The target was a low molecular weight protein tyrosine phosphatase family protein from Betaproteobacteria.

Here is its sequence: MPTDLINVLFICGKNRWRSQTAEQMFAGHPDIACASASLSHDVDVAVTGELLEWAELIFVMEPEHKDKLSDRFKDHLRGKRVVCLGILDHYKYMDPALVKLLRIKVPPHLPGGGQVY

And here is the starting nanobody, numbered sequentially along the chain: QVQLQESGGGLEQAGDSLRLSCAASGLTSSTNYAGWFRQAPGKEREFVAYIILIAGSTYYTNSVKGRFTISRDNAKNTVYLQMNSLKPEDTAVYYCARSRSSIGLLGEEGYDYWGQGTQVTVSS

Modelled complex:
Amino acid sequence: MPTDLINVLFICGKNRWRSQTAEQMFAGHPDIACASASLSHDVDVAVTGELLEWAELIFVMEPEHKDKLSDRFKDHLRGKRVVCLGILDHYKYMDPALVKLLRIKVPPHLPGGGQVY
Amino acid sequence: QVQLQESGGGLEQAGDSLRLSCAASGLTSSTNYAGWFRQAPGKEREFVAYIILIAGSTYYTNSVKGRFTISRDNAKNTVYLQMNSLKPEDTAVYYCARSRSSIGLLGEEGYDYWGQGTQVTVSS
Repeated sequence: MPTDLINVLFICGKNRWRSQTAEQMFAGHPDIACASASLSHDVDVAVTGELLEWAELIFVMEPEHKDKLSDRFKDHLRGKRVVCLGILDHYKYMDPALVKLLRIKVPPHLPGGGQVY
Repeated sequence: QVQLQESGGGLEQAGDSLRLSCAASGLTSSTNYAGWFRQAPGKEREFVAYIILIAGSTYYTNSVKGRFTISRDNAKNTVYLQMNSLKPEDTAVYYCARSRSSIGLLGEEGYDYWGQGTQVTVSS
């Protein structure tokens, strides 16, 4: 019985454009369940303790996002793998340049390591 | 490969309450988002509410805030819509839906799987 999905959370700072793009791109991946959220309180899906507890692998877009996440949710991040992708807030949802960056930067951290979808 | 079945619709009087259920079967573990939509006669299907199944977070269209509550029982793979203080304007076929992603959750195009609908009729 396949119960081996890895829970992946993509996090942006102000909006959800980078994280929603990543969620859309990887939603069909056979080995993960994914979601996206923003560190902003002024969005449709904000980061919560419940989402962080669900997540096993967390992607943030910028180093300051990792810092903000740690400052606000320290206890929820214990034992979690947090990866910074280094993708700046220059892109709208599904921008071809953003898609290209995510195809390069995300797969090396997923099950099967480095395989491109 | 996800099937959804609504139940609990019926005829109610204004001011009454009704609870809809949406049972899911199949490969549901990657569908982290569930929603309810409704379609009144002669109108487009419109968003009512969604829930993030893994977190319990909810969102409602303005016309139902404070009257309707979306909830879930993950052990039963079931999503509910509790409808209180019903109005004749709530008369519609109610559809449940599920999505693998958070994209477009306020519109029907954002959902991958749909139920067949259950009729709710509210008389004055």

Every structure and outcome that follows was computed, so statements about binding describe the quality of a predicted interface, untested by experiment.

Our first mutant was I103Q, in the binder's CDR3, and it ranked worse than the starting design, which served as the initial baseline. The isoleucine had rested against Q20 and Y93 of the target, whereas with glutamine the nanobody could not be placed reliably. Presumably a flexible, polar amide was a poor substitute for hydrocarbon beside that tyrosine ring.

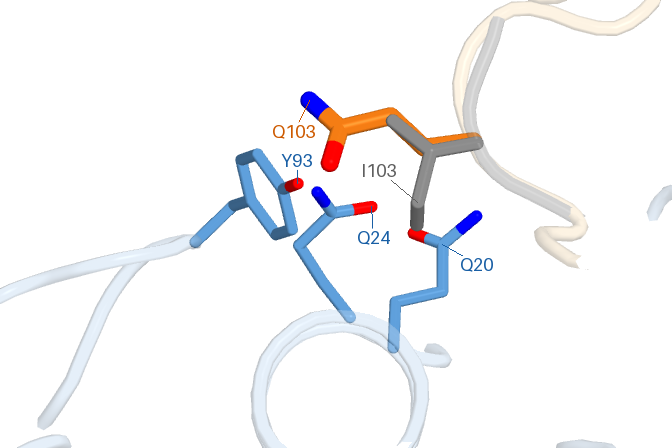
I103Q laid onto the earlier design's pose, with the old side chain in gray, the new one in orange, and target residues Q20, Q24 and Y93 in blue. Throughout, dashed lines are the polar contacts of just the one model drawn; some don't hold up in repeat predictions, and the text doesn't count them.

Over in CDR1, N32S was predicted to destabilize the complex. The asparagine had formed a hydrogen bond to the backbone of C34, in a strand of the target, and the serine mutant gave no trustworthy arrangement. Serine can form hydrogen bonds too, but it is shorter and may have been unable to reach the strand.

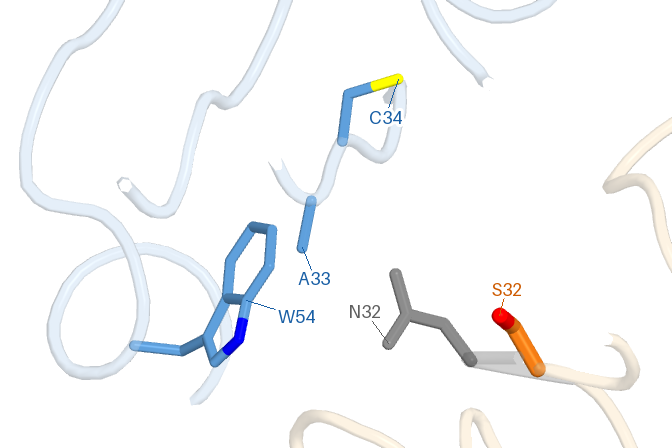
N32S, with target residues A33, C34 and W54.

Next came I54P, in CDR2, for which predicted binding was weaker. The isoleucine had nestled against L51 and W54, hydrophobic residues on a target helix. With proline, the binding mode became uncertain. Proline offers less reach and restricts the backbone, so it could have disturbed either the packing or the shape of the loop.

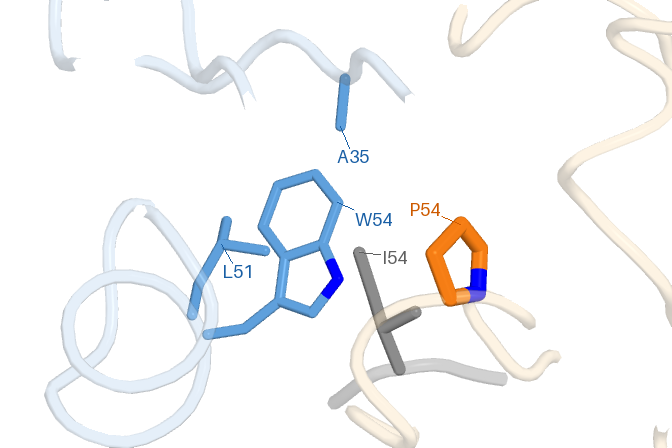
I54P, beside A35, L51 and W54 of the target.

Back in CDR3, I103V was predicted to be beneficial. Valine preserved the contacts with target Q20 and Y93 and added one with Q24. Next door, the binder's S102 gained a hydrogen bond to target Q20, while its Y50 lost one to the backbone of target D44. One reading is that a smaller side chain, still branched and nonpolar, let the loop sit more snugly against the helix. This mutant became the baseline.

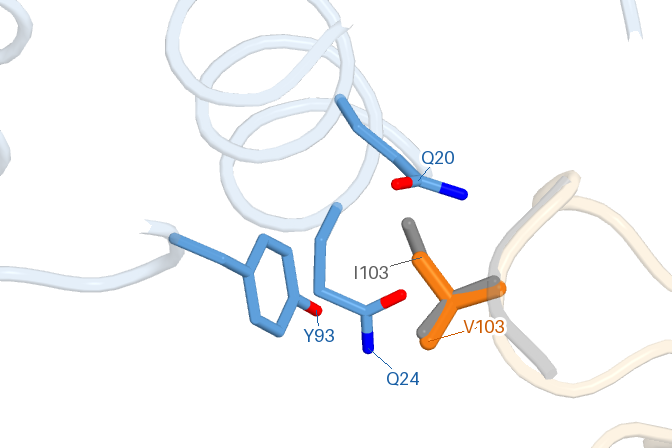
I103V, with target residues Q20, Q24 and Y93.

On that background, N32H was predicted to diminish binding. Where asparagine had bonded to the backbone of target C34, histidine left no dependable model of the complex. Its ring can donate and accept hydrogen bonds, but it is bulkier and presents those groups differently, which suggests that geometry mattered here as well as polarity.

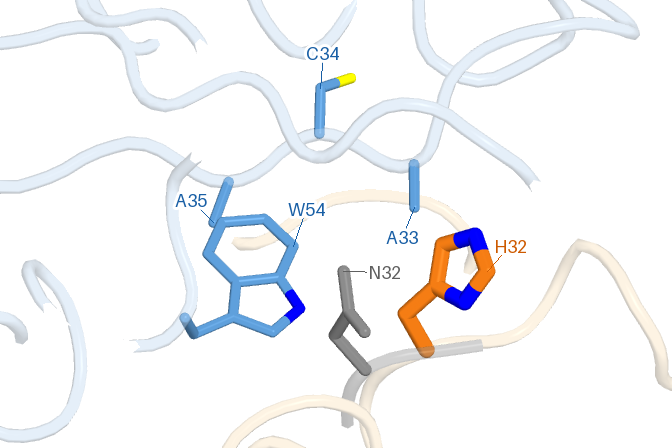
N32H, near target residues A33, C34, A35 and W54.

The replacement I54F ranked far worse than the baseline. Isoleucine's packing against target L51 and W54 gave way to an unresolved placement of the binder. Since both side chains are hydrophobic, the likelier problem was shape: a broad, rigid ring may not have fitted where a branched chain did.

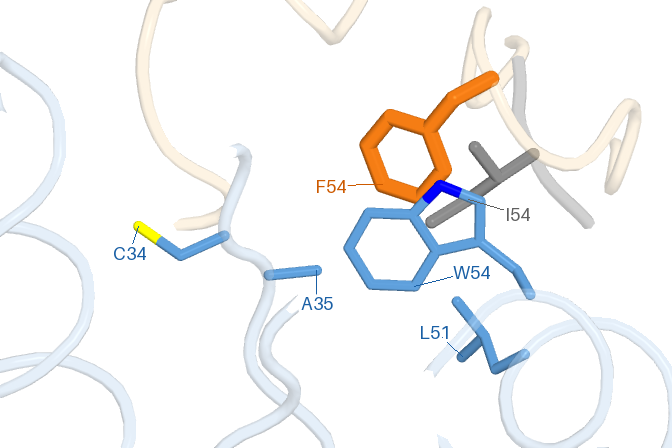
I54F, with C34, A35, L51 and W54 of the target.

With R100G, in CDR3, predicted binding was much weaker. The arginine had only grazed target E23, A27, G28 and C34, yet the glycine mutant could not be positioned with any certainty. Such light contacts do not explain so large a loss. Perhaps glycine loosened the loop that also carried the binder's S102 and V103.

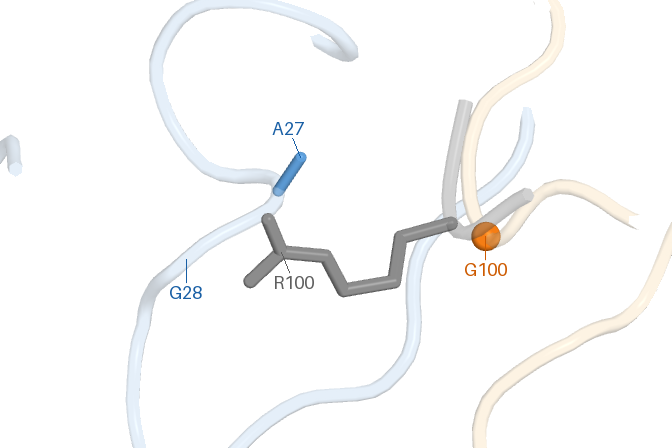
R100G, with target residues A27 and G28.

Two positions along, S102K was predicted to be deleterious. The serine had been at the centre of a polar network, its hydroxyl bonding to target R16, Q20, E23 and S36, and its backbone to Q20 and E23. The lysine mutant adopted a different pose, in which K102 lay against target L5, bonded to it backbone to backbone, and formed a salt bridge with target E56. A long, charged side chain probably could not fit the serine's site, and the new contacts did not make up for leaving it.

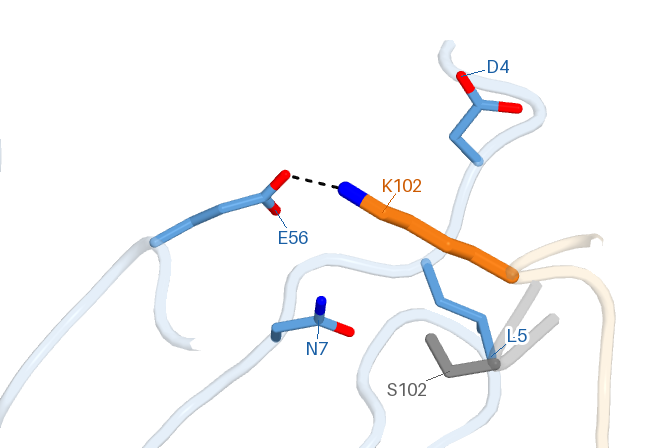
S102K, with the old binder laid onto the new pose and target residues D4, L5, N7 and E56 drawn.

Returning to CDR2, we had I54Y, which ranked worse. Tyrosine stayed in contact with target W54 but exchanged L51 for A33. Elsewhere, the binder's Y50 recovered its hydrogen bond to the backbone of target D44, and S102 lost its bond to target Q20. The ring seemed unable to reproduce isoleucine's fit against the helix. Why tyrosine cost less than phenylalanine was unclear from the contacts.

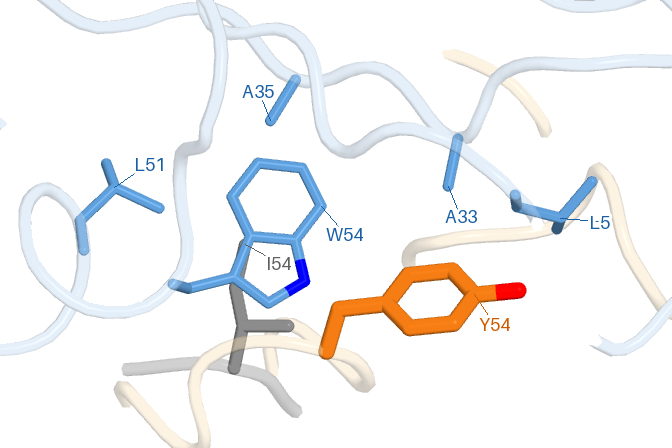
I54Y, among target residues L5, A33, A35, L51 and W54.

Then came S102L, predicted to destabilize the complex severely. Leucine has no hydroxyl to continue the serine's side-chain bonds to target R16, Q20, E23 and S36, and no credible binding mode emerged. Pushing a larger, greasy group among those polar residues probably both crowded them and deprived them of a partner.

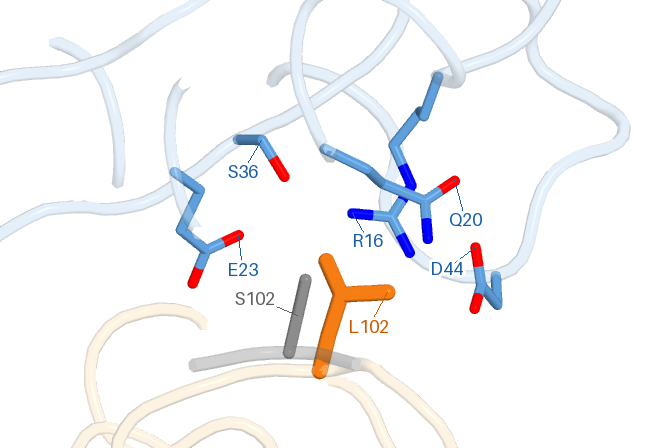
S102L, with target residues R16, Q20, E23, S36 and D44.

In CDR1, S29N was predicted to boost binding. Serine had made only glancing contact with target L5 and A33, and asparagine did the same, so the contacts offered no explanation for the gain. The replacement was kept, and the baseline now carried S29N/I103V.

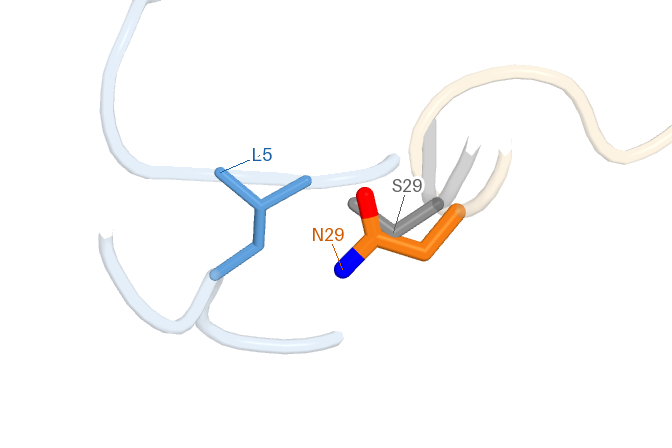
S29N, next to the target's L5.

For I54V, predicted binding was weaker than for this new baseline. Valine still leaned on target W54 but no longer on L51, although the binder's Y50 regained its hydrogen bond to the backbone of target D44. Notice that the same trimming of isoleucine to valine had helped at position 103. At position 54, the extra carbon was apparently needed to span the hydrophobic patch.

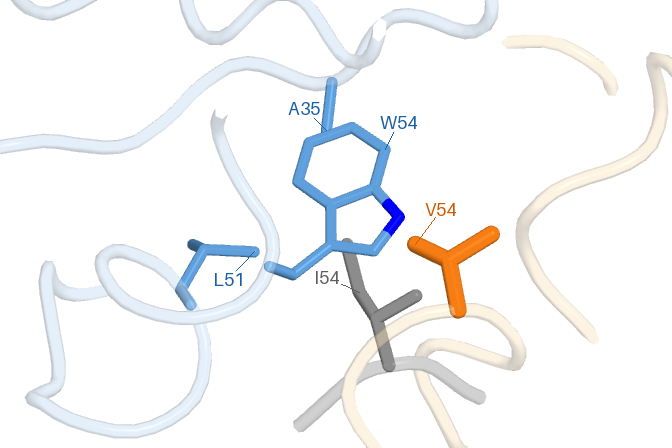
I54V, with target residues A35, L51 and W54.

The mutant S102T ranked worse. Serine's hydroxyl had bonded to target R16, Q20, E23 and S36, but threonine's held only Q20. Its backbone bonded to R16 and Q20 in place of E23, and the residue pressed against Q20 and E23.

The pose shifted as well. The binder's N32 lost its bond to target C34, I52 moved from target V45 to L51, I54 moved from target L51 to A33, and Y50 gained a bond to the backbone of target D44. Even one added methyl group, it appeared, could displace the other loops from their partners.

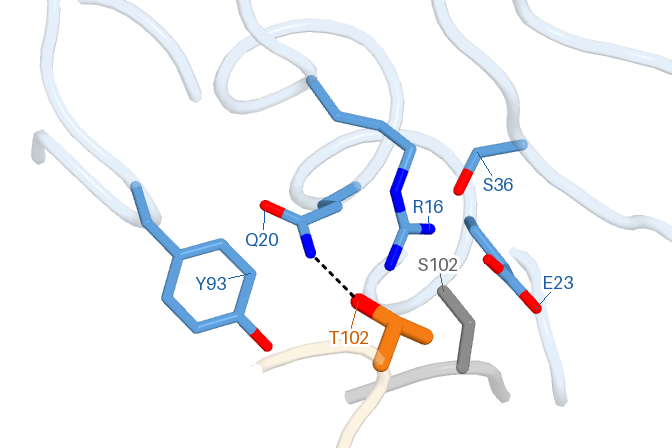
S102T, surrounded by R16, Q20, E23, S36 and Y93 of the target.

R100E was predicted to diminish binding. In this baseline the arginine rested on target A27, whereas the glutamate found no lasting partner and the nanobody took up a different pose. Reversing the charge may have been unfavorable near the target's acidic E23, though the contacts did not establish that.

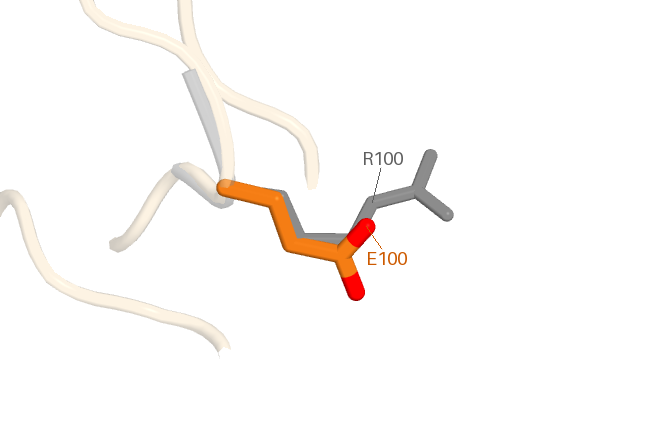
R100E, with the old binder laid onto the new pose and no target residue close enough to be drawn.

Another CDR1 replacement, N32W, was predicted to be strongly deleterious. Asparagine's hydrogen bond to the backbone of target C34 had no identifiable successor, because the modelled complex was too uncertain to interpret. A large indole ring probably could not be accommodated so close to the strand.

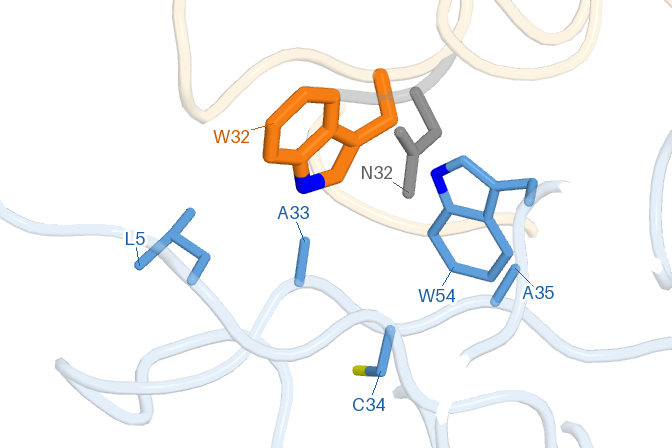
N32W, with target residues L5, A33, C34, A35 and W54.

In CDR2, A55G was predicted to stabilize the complex greatly. Alanine had touched target L51, while glycine used its backbone to form a hydrogen bond with target E50. That glutamate also picked up packing from the binder's I54 and a salt bridge from R72 in the framework. In exchange, the binder's I52 lost contact with target V45, and S102 lost its bond to target S36.

Removing the methyl group may have let the loop approach the helix more closely, or adopt a backbone conformation that alanine disfavors. A55G joined the baseline.

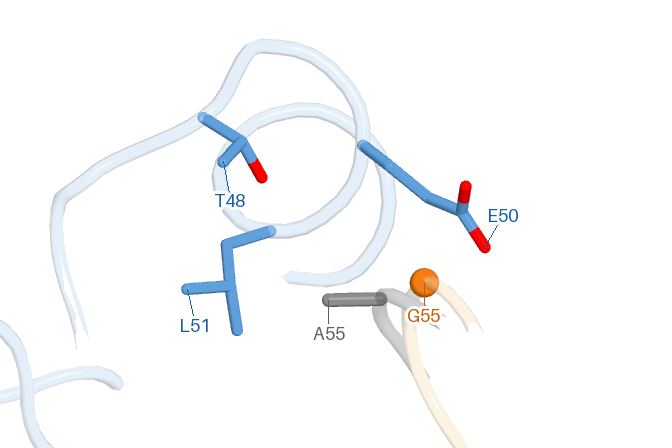
A55G, beside target residues T48, E50 and L51.

Against that baseline, R100A ranked worse. Alanine sat against target A27 just as arginine had, so the contacts did not account for the difference. Taken with the glycine and glutamate mutants, the result suggested that arginine's length or positive charge contributed something, perhaps support for the loop or a longer-range attraction to the target.

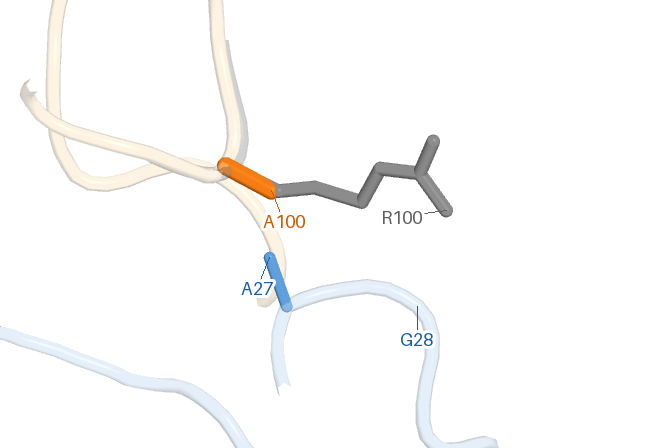
R100A, with A27 and G28 of the target.

The best design overall was therefore S29N/A55G/I103V, which ranked far better than the starting nanobody and had a confidently predicted interface.

Here is its sequence: QVQLQESGGGLEQAGDSLRLSCAASGLTNSTNYAGWFRQAPGKEREFVAYIILIGGSTYYTNSVKGRFTISRDNAKNTVYLQMNSLKPEDTAVYYCARSRSSVGLLGEEGYDYWGQGTQVTVSS

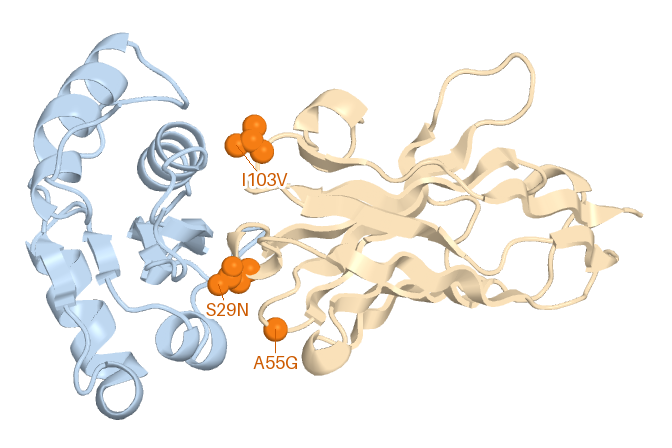
The whole final complex, with the target in pale blue, the binder in pale orange, and the replacements S29N/A55G/I103V marked as orange spheres.

So what did this target want from a binder? In CDR3, the predictions favored small side chains closely matched to the surface. Serine at 102 carried the hydrogen bonds to target R16, Q20 and E23, and every larger residue tried there, even threonine, did worse. Beside it, S101 bonded to target Q24, while position 103 was best served by a compact, nonpolar valine against target Q20, Q24 and Y93. Arginine was preferred at 100, despite its modest contact with target A27.

In CDR1, the predictions favored asparagine at 32 for bonding to the backbone of target C34, and asparagine at 29, which in the final complex lay with the binder's L27 against target L5. The binder's Y33 bonded to target E23, although, like L27 and S101, it was never varied. In CDR2, the preference was for isoleucine at 54, covering target E50, L51 and W54, and for glycine at 55, which brought the one large gain as its backbone and the framework's R72 engaged target E50.

The choices to avoid, by the same predictions, were extra bulk at binder position 102, glutamine at 103, a ring or the shorter serine at 32, an aromatic residue, proline or valine at 54, and glycine, alanine or glutamate at 100. Making a side chain smaller helped at 55 and 103 and hurt at 32, 54 and 100, so the favored size had to be judged one position at a time.